Single substitutions in a nanobody against a Nocardioides sigma-70 region 2 protein

The target is an RNA polymerase sigma-70 region 2 domain-containing protein from Nocardioides, possibly one domain of it: MPPTHLAGLLQRAARHDCDAFATFYDRTIDNAYHLARIVSAHPDDVDQIVGAAYLNAWLDSASHGGTGYSPRAWLMVLVELNAADPARRGS

The starting nanobody, numbered sequentially like the target, is: EVQLVESGGGLVQPGGSLRLSCAASGVIFNTFLMGWFRQAPGKGREFVATHASGTYVDRTNYADSVKGRFTISRDNAGNSVYLQMNSLRAEDTAVYYCLFLAFPGGGGYDLKTYWGQGTQVTVSS

Predicted structure:
Amino acid sequence: MPPTHLAGLLQRAARHDCDAFATFYDRTIDNAYHLARIVSAHPDDVDQIVGAAYLNAWLDSASHGGTGYSPRAWLMVLVELNAADPARRGS
Amino acid sequence: EVQLVESGGGLVQPGGSLRLSCAASGVIFNTFLMGWFRQAPGKGREFVATHASGTYVDRTNYADSVKGRFTISRDNAGNSVYLQMNSLRAEDTAVYYCLFLAFPGGGGYDLKTYWGQGTQVTVSS
Repeated sequence: MPPTHLAGLLQRAARHDCDAFATFYDRTIDNAYHLARIVSAHPDDVDQIVGAAYLNAWLDSASHGGTGYSPRAWLMVLVELNAADPARRGS
Repeated sequence: EVQLVESGGGLVQPGGSLRLSCAASGVIFNTFLMGWFRQAPGKGREFVATHASGTYVDRTNYADSVKGRFTISRDNAGNSVYLQMNSLRAEDTAVYYCLFLAFPGGGGYDLKTYWGQGTQVTVSS
């Protein structure tokens, strides 16, 4: 039975399970937008910050287990990193 | 809505080459990845390769089974990706599907996953 908790969803996403990533996204997107609105220098940047954070999460999902962060905390770190460095927002 | 048009499939002999193309049209996204998955008869969908698009993100990932044989590349001007498949083997026979995975910023909050209709690759003597 495939795991459905957030850490298990990230492990499945590391194996390129798009449905697992979509579930991870659906469960975390409100948190990501909330933080991005708080930490963004400009409201027009919020979508780009969130998009870049999830792209990082998809690309680096295999690395989550070694970080010591819960999956939600890990994603929030990715949001903050993208907000702090405008060059990272993929523009 | 994004529409994906795949092309380039066909019948080749083992050791041969094919180049697949996938063009994305429609809504423009700032952050996305494109790539290829494949499905052989009676099997599940299998990851082949992805390319992430962004100013400071230019990353490719490959399945172990295709590393060194397949190369994913992107059109500088548009939302097109290509898969150069060299040294083809019988086990590469599959329908190859283009993936477009878009993140927020162009279409609201929803994660946008788009699949092409697929192009058949057959490697046979």

Every structure and binding outcome here is computed rather than measured.

Trial 1 introduces T55K in CDR2, where Thr55 has no stable target contact. Applied to the starting design, the substitution is predicted to be roughly binding-neutral, and that design remains the incumbent. Lys55 only grazes the target's Gln48, probably too lightly to matter.

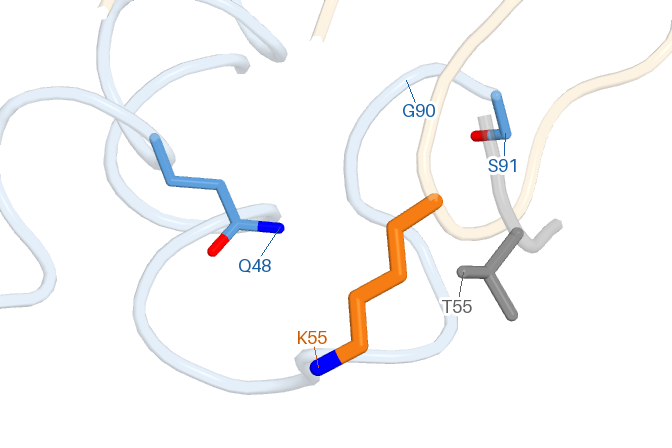
T55K, with the old side chain in gray, the new one in orange, and target residues Gln48, Gly90 and Ser91 in blue. In every panel, a dashed line is a polar contact in that particular model; the text follows the consensus of the predictions, so the two can differ.

Trial 2 makes F32L in CDR1, where Phe32 also lacks a persistent target contact. The change greatly decreases the binder's predicted affinity and is discarded. No reliable pose emerges, so contacts cannot explain the loss, although the aromatic ring may support the binding loops.

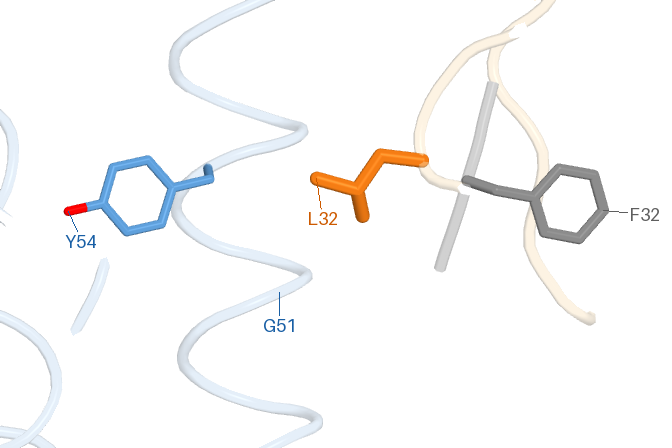
F32L beside target residues Gly51 and Tyr54.

Trial 3 tests D110G in CDR3, where Asp110 brushes the target's Tyr25. Relative to the incumbent, it strengthens the modelled association and is carried forward. The Gly110 backbone hydrogen-bonds to the target's Asp26. Elsewhere, the binder's Tyr56 gains a hydrogen bond to the target's Arg88 backbone, while the binder's Tyr109 loses contact with target residues Tyr25 and Tyr33. Removing the side chain plausibly lets the loop settle against Asp26.

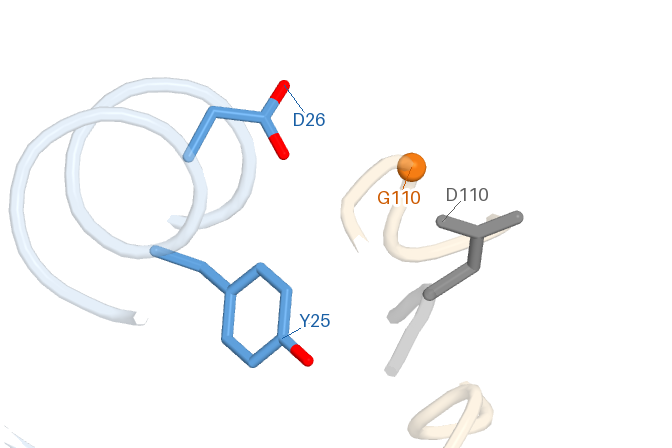
D110G beside target residues Tyr25 and Asp26.

Trial 4, G110R, replaces the glycine now bonded to the target's Asp26. It seems to diminish predicted affinity, so Gly110 stays. Arg110 merely skims the target's Tyr25, and both the Asp26 bond and a backbone bond from the binder's Gly108 to Tyr25 disappear. Since glycine outperforms side chains of either charge, size or backbone freedom probably matters most here.

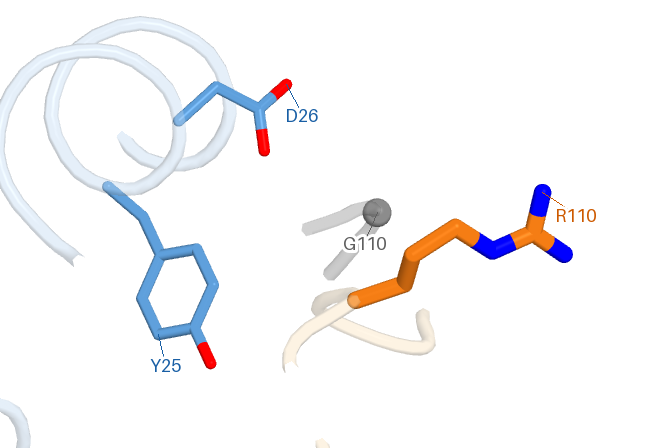
G110R with target residues Tyr25 and Asp26.

Trial 5 introduces P104E in CDR3, where Pro104 rests against the target's Tyr25. Applied to the incumbent, it is predicted to disfavor binding strongly and is dropped. The variant cannot be placed with confidence. Proline may supply both a nonpolar surface for the tyrosine and a constraint on the loop.

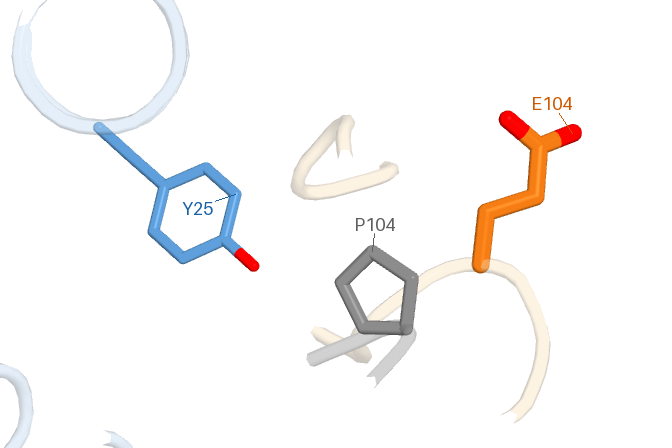
P104E beside the target's Tyr25.

Trial 6, P104K, exchanges the same Tyr25-facing proline for lysine. The change sharply decreases computed affinity and is not kept. Lys104 finds no lasting partner and the pose shifts, with the binder's Thr31 and Leu33 leaving the target's Leu55 as the binder's Phe32 moves onto it. Negative charge alone therefore seems not to explain the glutamate result.

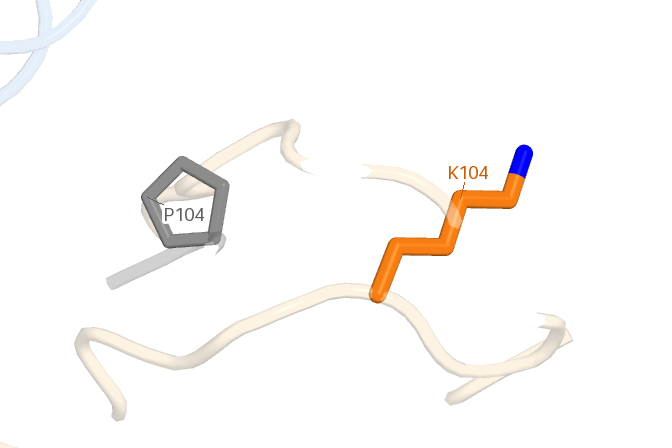
P104K, with the old binder overlaid on the new pose.

Trial 7, P104R, puts arginine in place of that proline. Relative to the incumbent, it greatly weakens the modelled association, and Pro104 remains. Arg104 makes no stable contact, and CDR1 again rearranges around the target's Leu55. Flexible, charged side chains appear unable to replace the compact ring, though lost rigidity and added charge cannot be separated.

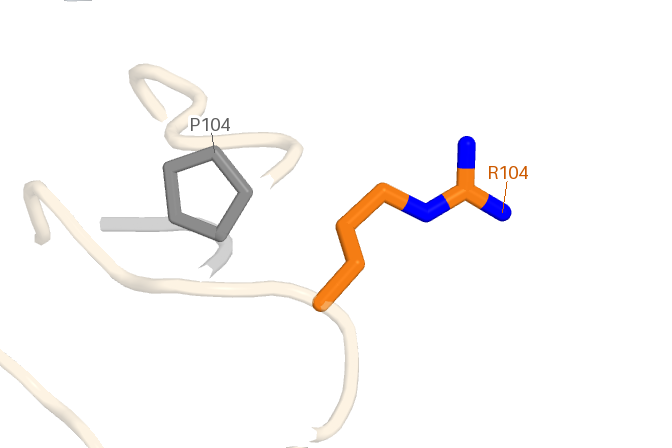
P104R, with the old binder superimposed on the new pose.

Trial 8 makes S53Q in CDR2, where Ser53 lightly touches the target's Leu55. It seems to leave predicted affinity intact, and the incumbent stands. Gln53 makes the same marginal contact, suggesting that this position contributes little.

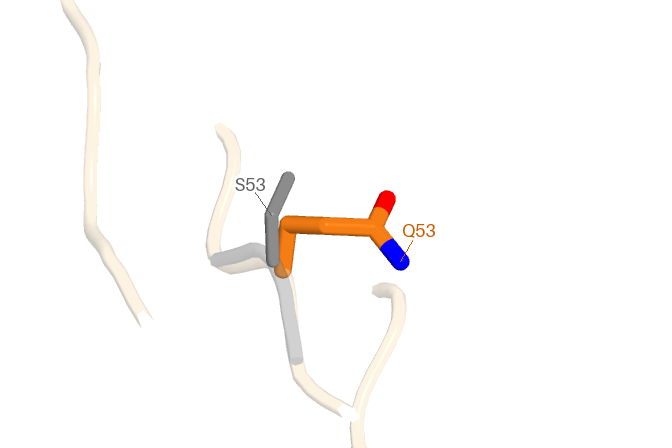
The S53Q substitution in close-up.

Trial 9 applies T55K to the design carrying Gly110, in which Thr55 grazes the target's Gln48. Here the substitution is predicted to favor binding, giving a new incumbent. Lys55 lies against Gln48 and forms a salt bridge with the target's Asp45, although the binder's Thr31 loses target Leu55 and its Tyr56 loses the bond to target Arg88. Given the neutral result in trial 1, D110G may have brought these new partners within the lysine's reach.

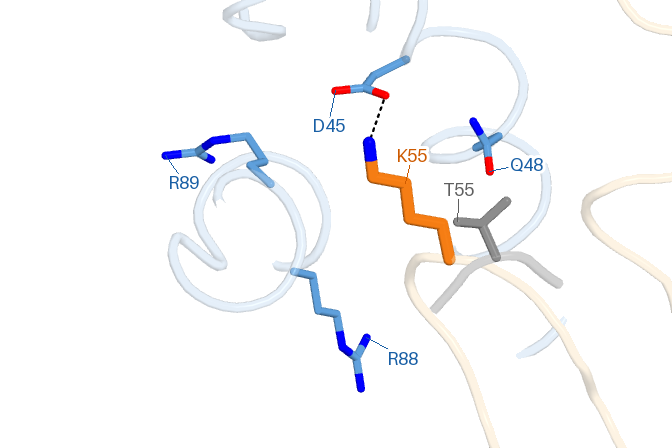
T55K among target residues Asp45, Gln48, Arg88 and Arg89.

Trial 10 tests V57I in CDR2, where Val57 sits against the target's Ala52 and Leu55. The change does not appreciably alter predicted affinity, and valine is retained. Ile57 meets the same residues, so its extra carbon apparently adds little to this hydrophobic contact.

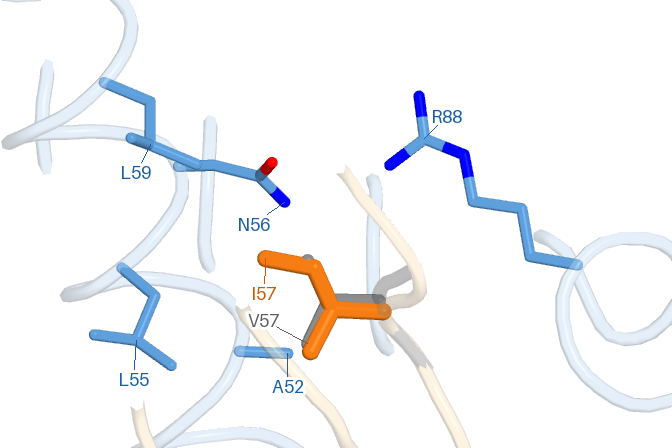
V57I among target residues Ala52, Leu55, Asn56, Leu59 and Arg88.

Trial 11 introduces Y109G in CDR3, where Tyr109 lies across the target's Asp26, Ile29 and Asp30 and hydrogen-bonds to Asp30. Relative to the incumbent, it severely weakens the modelled association and is rejected. Gly109 only brushes the target's Tyr25, and the binder's Gly108 and Gly110 lose their backbone bonds to the target. Hydrophobic contacts gained elsewhere do not compensate. The tyrosine probably anchors this stretch of loop, its ring providing packing and its hydroxyl suiting the acidic surface.

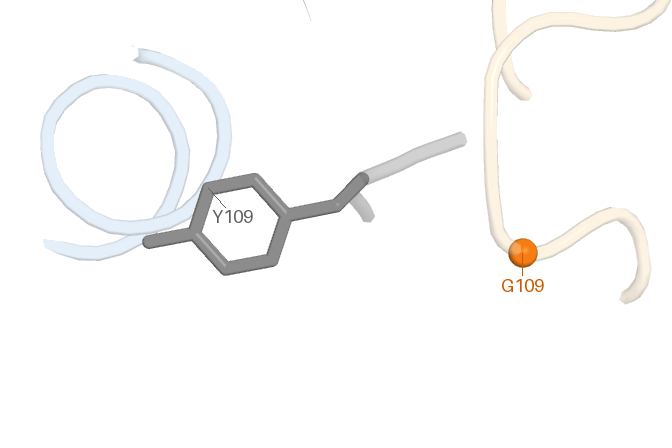
Y109G, with the old binder overlaid on the new pose.

Trial 12 makes G108P in CDR3, where the Gly108 backbone hydrogen-bonds to the target's Tyr25. It seems to diminish predicted affinity greatly and is set aside. Pro108 has no persistent contact, and the neighboring Tyr109 loses its packing against target Asp26 and Ile29 and its bond to Asp30. Proline lacks an amide hydrogen and restricts the backbone, either of which could unseat the segment.

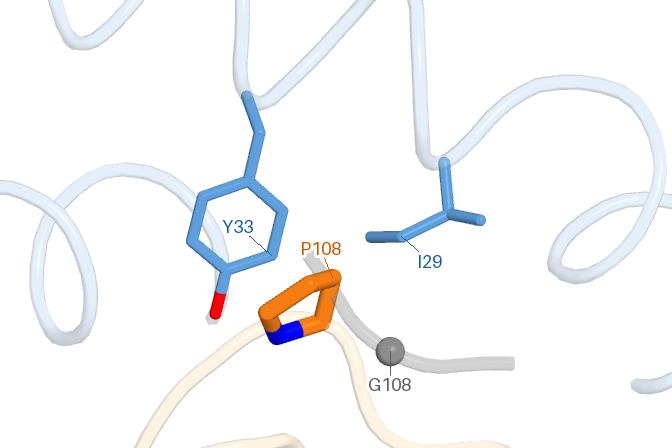
G108P beside target residues Ile29 and Tyr33.

Trial 13 tests L99H at the base of CDR3, where Leu99 contacts the target's Cys18. Applied to the incumbent, it is computed to be about binding-neutral and is not adopted. His99 keeps that contact, while the binder's framework Phe37 loses the target's His16. The position seems to tolerate a more polar residue of similar size.

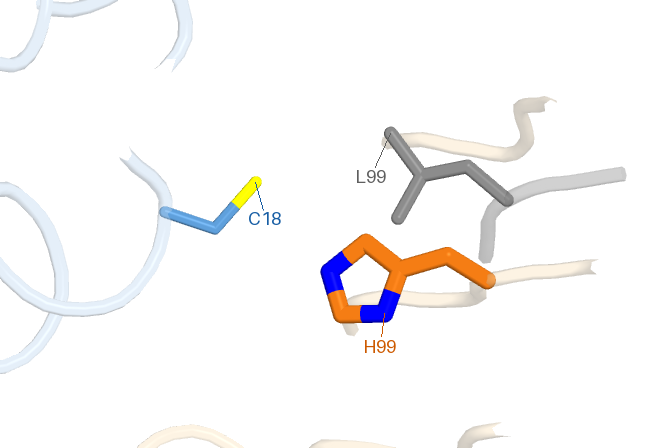
L99H beside the target's Cys18.

Trial 14 introduces R59V in CDR2. On the target, the binder's Arg59 hydrogen-bonds to Asn56, leans on Leu59 and forms a salt bridge with Asp60. The change increases predicted affinity and is carried forward. Val59 keeps only the Leu59 contact, so the contacts alone do not explain the gain. The polar interactions may not have repaid the cost of ordering and desolvating arginine.

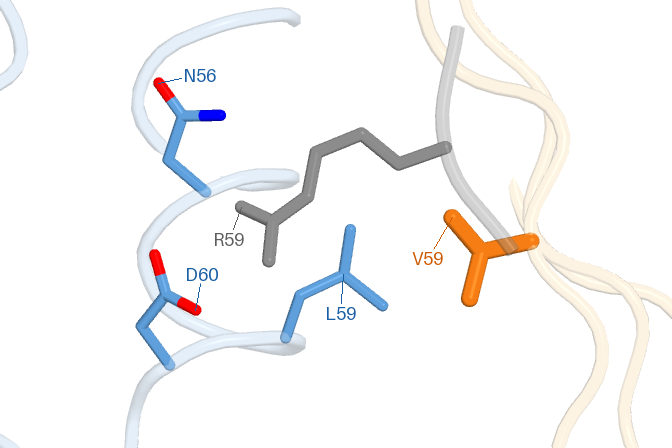
R59V with target residues Asn56, Leu59 and Asp60.

Trial 15 applies G110R to this incumbent, whose Gly110 backbone still bonds to the target's Asp26. The substitution greatly weakens the modelled association and is discarded. No dependable pose is obtained, but the result agrees with trial 4 in suggesting that a bulky side chain obstructs the loop's approach.

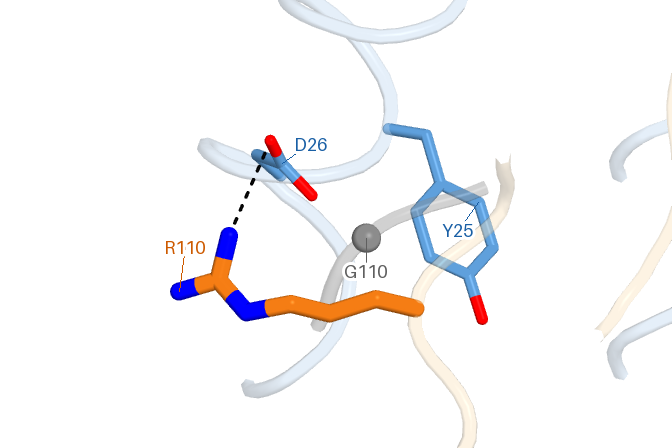
G110R beside target residues Tyr25 and Asp26.

Trial 16 makes G107S in CDR3, where Gly107 lightly touches the target's Ile29, Asp30, Tyr33 and Asp47. It seems to diminish predicted affinity drastically, and the incumbent stands. The variant's placement is uncertain, leaving the cause open. There may be no room for a side chain, or the loop may need backbone angles that suit glycine.

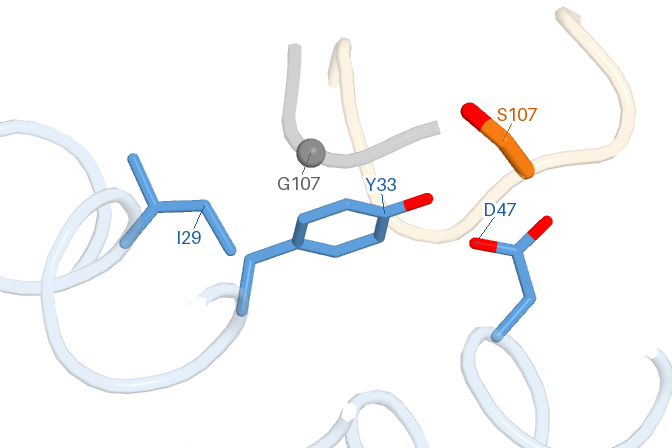
G107S laid onto the earlier design's pose, with target residues Ile29, Tyr33 and Asp47.

The best design overall carries D110G, T55K and R59V, has a confidently modelled interface, and is predicted to bind far better than the start: EVQLVESGGGLVQPGGSLRLSCAASGVIFNTFLMGWFRQAPGKGREFVATHASGKYVDVTNYADSVKGRFTISRDNAGNSVYLQMNSLRAEDTAVYYCLFLAFPGGGGYGLKTYWGQGTQVTVSS

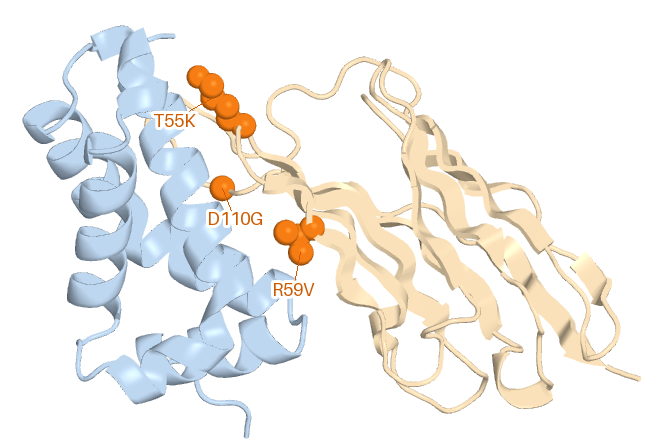
The final complex, with the target in pale blue, the binder in pale orange, and side chains that differ from the start as orange spheres.

Against this target, the predictions favor a CDR3 that fits closely along the helical surface from Phe21 to Asp30. The binder's Pro104 meets target Tyr25, its Tyr109 spans Asp26, Ile29 and Asp30, and its Leu111 covers Phe21, Ala22 and Tyr25. Binder glycines 106, 108 and 110 hydrogen-bond through their backbones to target Asp47, Tyr25 and Asp26, respectively. Aromatic and aliphatic side chains extend the interface, pairing binder Phe32 with target Phe21, Phe103 with Gly51 and Tyr54, Leu33 with Trp58, Tyr56 with Ala87 and Arg88, and framework Phe37 and Phe47 with His16, though of these only Phe32 is tested.

In CDR2, the predictions favor valine or isoleucine at 57 and valine at 59, against the target's Leu55 and Leu59. Lysine is preferred at binder position 55 once Gly110 is present, although its partner is uncertain, since the final model bonds it to the target's Ser91 rather than Asp45. Binder positions 53 and 99 appear more permissive. The changes to avoid, on these predictions, are charged residues at 104, side chains in place of glycine at 107, 108 or 110, and loss of the aromatic ring at 32 or 109.